The target is a bacterial nucleoside 2-deoxyribosyltransferase.

Target sequence: MNEDKKDCFVIMPIGDCDGYNSGHFTKVYEDIIKPAVFQAEFNPIRGDEVAKTNLIQLDILNKLLETPIAICDLSSRNPNVLFELGIRQAFDMPVVLIQEKGTPKIFDINPLRYIEYSREMGYRDVIEAQRKITTALKDTFSSKDEVGNVNSIVKLLALNSAASIPIVKGDSATMKANLILSQISDLSSKVDILFTKEKNSNFDCDNLLMLFNKEVHELDEMFTAAQFEHEVQLIGDDDYLLKLSKVRRNMFSLKNKFGITNTEYDNLMGKIRQEMANARNSN

Starting binder: MTEEERRRERRRQYARFYARAKILAERATPEEKERLAIAFAVLFSQLGDPDARPALRALLELMQ

Here is the predicted structure of the unmutated complex.
Amino acid sequence: MNEDKKDCFVIMPIGDCDGYNSGHFTKVYEDIIKPAVFQAEFNPIRGDEVAKTNLIQLDILNKLLETPIAICDLSSRNPNVLFELGIRQAFDMPVVLIQEKGTPKIFDINPLRYIEYSREMGYRDVIEAQRKITTALKDTFSSKDEVGNVNSIVKLLALNSAASIPIVKGDSATMKANLILSQISDLSSKVDILFTKEKNSNFDCDNLLMLFNKEVHELDEMFTAAQFEHEVQLIGDDDYLLKLSKVRRNMFSLKNKFGITNTEYDNLMGKIRQEMANARNSN
Amino acid sequence: MTEEERRRERRRQYARFYARAKILAERATPEEKERLAIAFAVLFSQLGDPDARPALRALLELMQ
């Protein structure tokens, strides 16, 4: 039986991704990843090869936590890939990172080690990528128990934090937890900064419509936050209606301030009204 | 697929992440929760999707 090989969990986009031709990542899986994993003497398992029930979410989590080696394609910044990689990295499980040449780094300052492949997937480039990936899989698996091998987002961030390793020496579990909660608070602030960093400094925004649309997008963010909190039951129907009412009032104020409207504004207002109606009719 | 449909699908995807993370948080040690919070904060910031921000905050709060 060919099931004697150890498993390699494959973290990658499964369906089509924005900015890519249909079937692109299927070709990456079939032509680069699977051959390299087989050459490294592992059995490739991708998430869509696990069944489609609610219990399957637990099975996917178990595969992430139990497989001895994984490979992750970061090319598309796919949210499923980033979520699964985060779990894998948090539990110090071995993973080989790959991406297309030219893919932006996860950190500007702290480069993770990546194996790059050509998006065009020329014959020689594919063969070279397979060989590099095969070698990396074998090396990573062989050294999985070595403490000093740094290719983890969590470890790299901890090493570069100004309040990191020397400050935590000798701390109790309670003091260590409090220090890390402070670092999480700092990360939440940095998350807000990171989401605002991609400014187009050459973009000229003198148009009144462009300013109006910017404020509509900000209100859409408020609406989306309220929807998410309600959907995951962080807030109840009464609190949801209060937040939606606030967004609706701000929408009226925005229209009065600018004296215009457009399709994006009208669509957002319609969505807000629908959600308010839905929340009033629940229970 | 329209832009609104894409945004709705992303929100459902993020809600599924929250549900999975809640399962992990219920069985994770404090150290594991801390590592999850760091990993999610760094990785989700790479998305460039404004709709990811509320999901990330919910994930971070879950790991307290």

All structures and outcomes here are computed predictions, and none has been measured in the laboratory.

What is S45Q+L59M likely to do to binding? Likely enhance it. Neither binder position had a steady contact. Now Gln45, in helix 2, rests against the target's Phe107, and Met59, in helix 3, grazes its Phe83. Longer side chains may help by reaching these rings, though their contributions cannot be separated. This mutant becomes the reference.

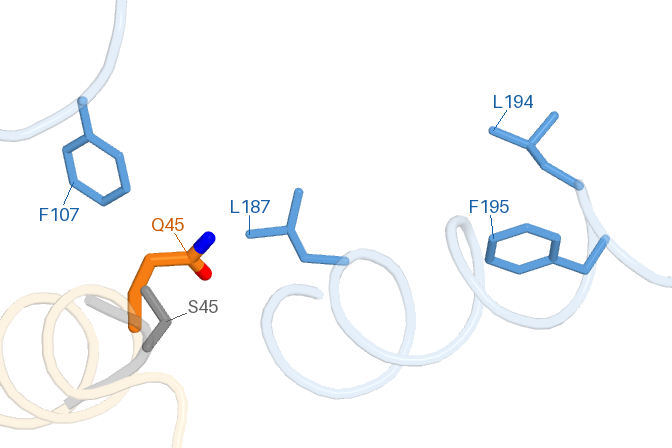
S45Q is shown near the target's Phe107, with the old side chain gray, the new one orange and target residues blue. The close-ups each come from a single predicted structure, whose polar contacts are dashed; the description keeps to bonds found in a majority of the models.

What would you expect from V42E+P50E? Expect much weaker binding. The binder's Val42, in helix 2, lay against the target's Phe107 and Ile153; glutamate keeps only Phe107, and the binder shifts. Loop position 50 has no steady contact either way. A charge in a hydrophobic patch is the probable cost, and the reference stands.

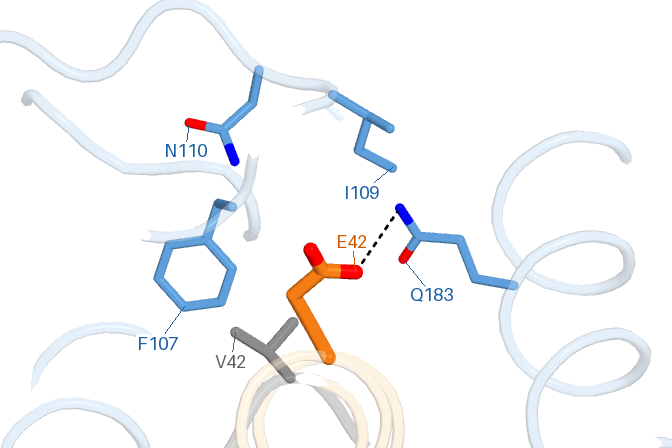
V42E is shown near the target's Phe107 and Ile109, with the old binder laid onto the new pose.

After Q13M+R20F, both in helix 1, does the binder hold on more or less avidly? More avidly, the prediction says. Met13 stays against the target's Pro79 but loses glutamine's hydrogen bond to Asn80, which now bonds with the binder's Arg16. Phe20 gives up arginine's salt bridge to the target's Glu84 while still meeting Gln57, Leu61 and Phe83. Nonpolar side chains may suit this largely greasy surface better. Both mutations enter the reference.

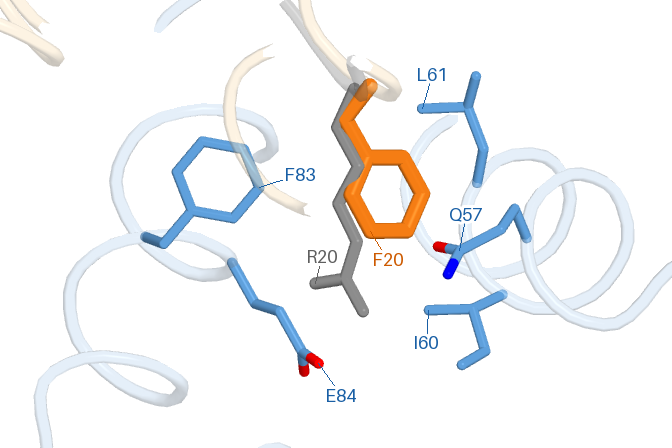
R20F is shown among the target's Gln57, Leu61, Phe83 and Glu84.

How is A37Y+L56F likely to affect binding? Likely very little. The binder's Ala37 in helix 2 and Leu56 in helix 3 only brushed the target's Ala177 and Leu181, respectively. The pose shifts, and neither new ring finds a steady partner, so neither is kept.

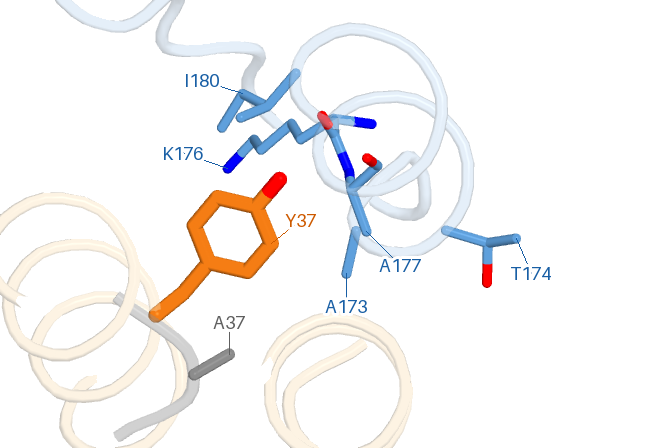
A37Y is shown near the target's Ala177 and Ile180.

What would you expect if the binder carried R16L+K33L? Expect far weaker binding, as the complex can no longer be modelled reliably. The binder's Arg16 touched the target's Gln57 and hydrogen-bonded to Asn80, while Lys33, in helix 2, had no steady contact. Leucine cannot make that bond, but the contacts leave the cause unsettled. The reference stays.

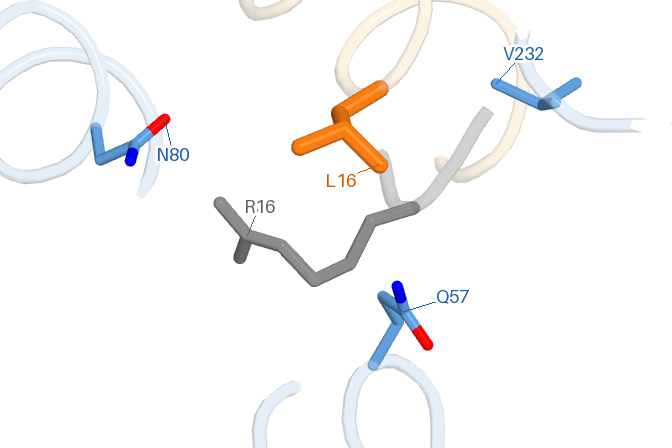
R16L is shown with the target's Gln57, Asn80 and Val232.

With A15K+R53M, is the grip tighter or looser? Apparently neither; predicted binding is about the same. In the binder's helix 1, Lys15 meets the target's Glu231, where alanine skimmed Phe228 and Val232. In helix 3, Met53 reaches the target's Leu181, where arginine had no steady partner. These new contacts bring no clear gain, and the mutant is set aside.

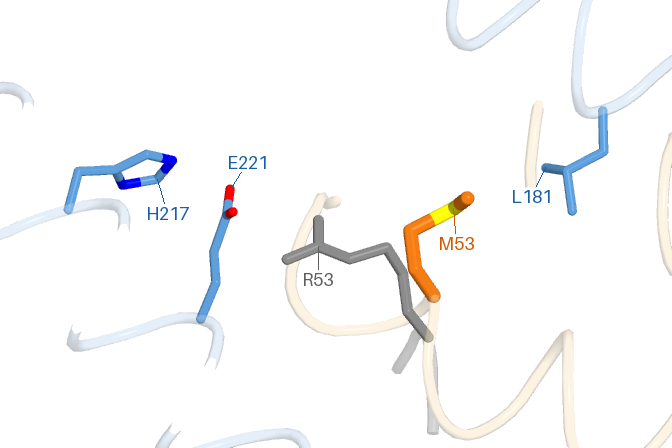
R53M is shown near the target's Leu181, His217 and Glu221.

What is R16S+E32Q likely to do? Likely next to nothing, leaving the reference in place. Gln32, in the binder's helix 2, leans on the target's Phe91 as glutamate did. Ser16 loses the hydrogen bond to the target's Asn80 and only grazes Gln57. That bond therefore looks dispensable, and its loss alone is a poor explanation for R16L+K33L.

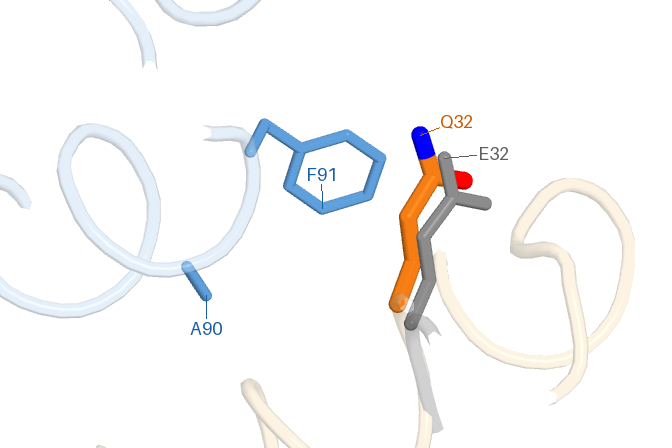
E32Q is shown beside the target's Ala90 and Phe91.

What would you expect on testing F17W+A37N? Expect roughly unchanged binding. Like phenylalanine, Trp17 in the binder's helix 1 covers the target's Pro79 and Phe83. It also hydrogen-bonds to Asn80, while the binder's Arg16 stops doing so, perhaps an even trade. Asn37 brushes the target's Ile180 instead of Ala177. Neither mutation is retained.

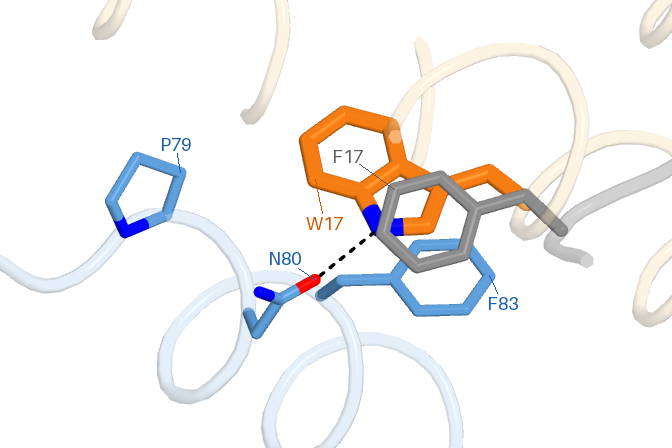
F17W is shown against the target's Pro79, Asn80 and Phe83.

After R35E+E61D, is binding more or less avid? Much less, the model suggests, and no dependable placement emerges. The binder's Arg35, in helix 2, lay along the target's Ala90 and Val154 and hydrogen-bonded to the Ala90 backbone. Glu61, in helix 3, had no steady contact. Suspicion falls on losing arginine's reach and charge, and the reference is unchanged.

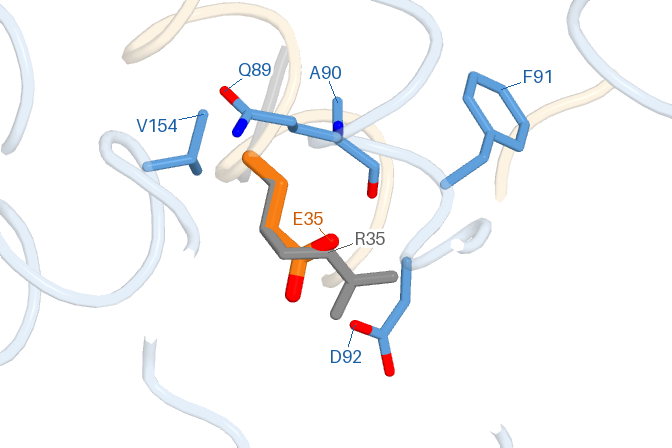
R35E is shown near the target's Ala90, Asp92 and Val154, with the mutant laid onto the earlier pose.

What is R53Y+P54W, in helix 3, likely to do to binding? Likely little. The binder shifts, and Tyr53 just grazes the target's Leu194, where arginine had no steady contact. Trp54 loses proline's faint touch on the target's Thr224. These rings seem to find no pocket to fill, and they are dropped.

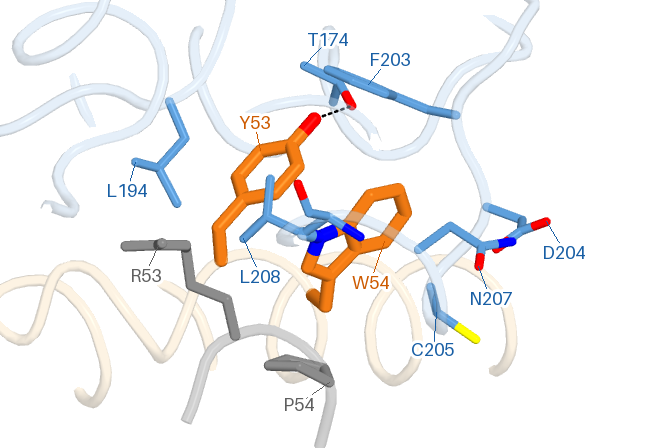
R53Y+P54W is shown with target residues including Thr174, Leu194 and Phe203.

And what would you expect from F17I+P50E? Expect stronger binding, probably. The binder's Ile17 keeps phenylalanine's partners, the target's Pro79, Asn80 and Phe83, while Glu50, like proline, has no steady contact. The pose shifts, bringing the binder's Met13, Tyr14 and Ala21 against the target's Asn80, Pro79 and Phe83, respectively. The smaller side chain may let helix 1 settle better, though Glu50 could contribute. This becomes the reference, and its tolerance of P50E points to V42E as the earlier liability.

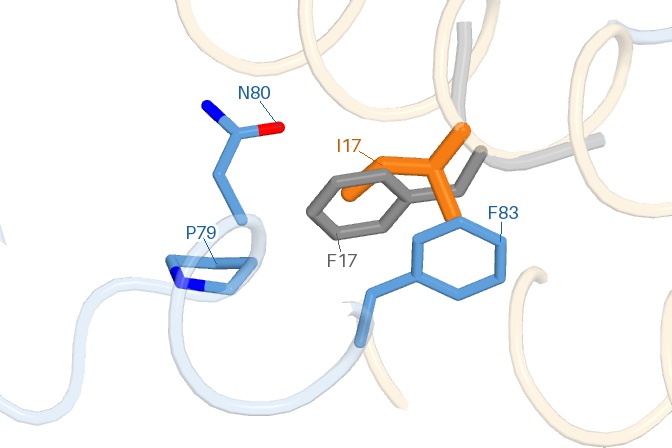
F17I is shown against the target's Pro79, Asn80 and Phe83, with the old binder laid onto the new pose.

Does F20R+L24V, in helix 1, bind more or less avidly? Far less, by prediction, and the pose moves. The binder's Arg20 regains the salt bridge to the target's Glu84 and keeps Phe83, but loses Gln57 and Leu61. Shrinking the binder's Leu24 to valine keeps the target's Leu61 but forfeits Phe83 and Ile87. The salt bridge seemingly cannot repay the lost hydrophobic contact, so the reference holds.

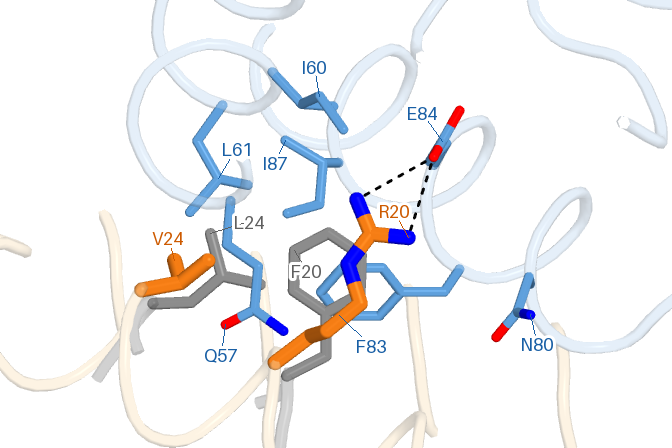
F20R+L24V is shown near the target's Leu61, Phe83, Glu84 and Ile87, with the old binder laid onto the new pose.

What is R6L+R27T, also in helix 1, likely to do to binding? Likely diminish it sharply. The binder's Arg6 only skimmed the target's Asp18, and Arg27 its Leu179, Ser182 and Asp186. Neither replacement makes steady contact, and the pose shifts. Attraction to the aspartates might matter, but such faint contacts do not explain so large a drop. The mutant is discarded.

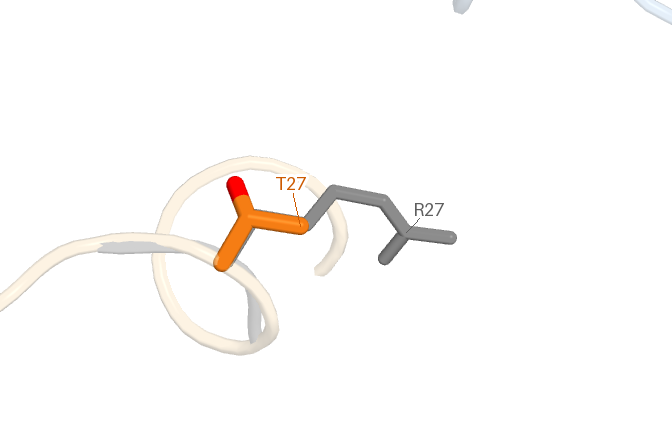
R27T is shown with the old binder laid onto the new pose and no target residue close enough to draw.

What would you expect with L24V+R35Q? Expect much weaker binding, with no trustworthy model of the complex. The binder's Leu24 sat against the target's Leu61, Phe83 and Ile87, and Arg35 against Ala90 and Val154. Shortening both plausibly weakens both helices' hold. Every mutant altering either position fares badly, though neither is ever changed alone. The reference remains.

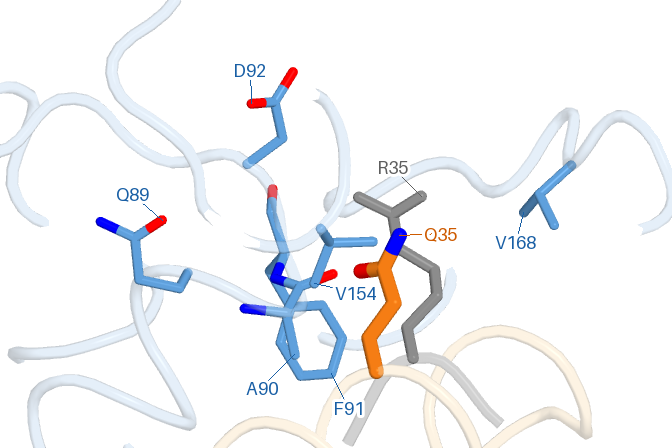
R35Q is shown near the target's Ala90, Asp92 and Val154, with the mutant laid onto the earlier pose.

The best design thus carries Q13M+I17's companions as follows: Q13M+F17I+R20F+S45Q+P50E+L59M. It is confidently modelled and predicted to bind far better than the starting binder.

Final binder: MTEEERRRERRRMYARIYAFAKILAERATPEEKERLAIAFAVLFQQLGDEDARPALRAMLELMQ

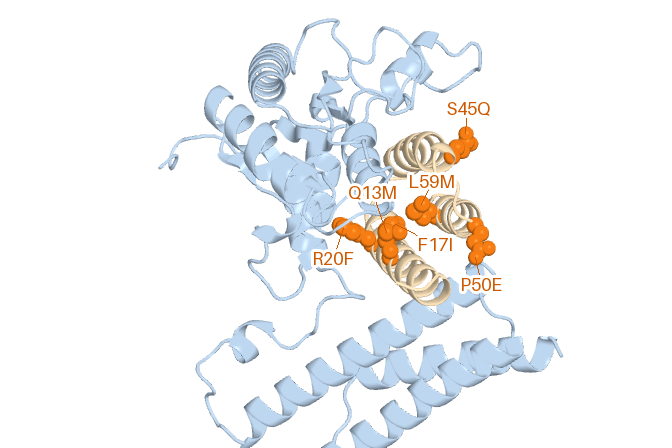
The whole final complex is shown with the target pale blue, the binder pale orange and the changed side chains as orange spheres.

So what does this target want? The predictions favor nonpolar side chains over its stretch from Pro79 to Phe91 and the nearby Leu61. Binder helix 1 supplies Met13, Ile17, Phe20 and Leu24, while helix 2 and the following loop add Leu36, Ala39, Phe40, Leu43, Phe44 and Leu47, all untested here. The binder's Val42 suits the target's Phe107 and Ile153, and its Tyr14, Tyr18 and Ala55 meet the target's Phe228. Gln45 may matter less, since its contact with the target's Phe107 does not persist.

The predictions also favor keeping the binder's Arg35 and, less explicably, Arg6 and Arg27, with Lys33 best left alone too. They argue against a charge at binder position 42, against trading hydrophobic contact at 20 and 24 for a salt bridge, and against expecting gains from large rings at peripheral positions 37, 53, 54 and 56.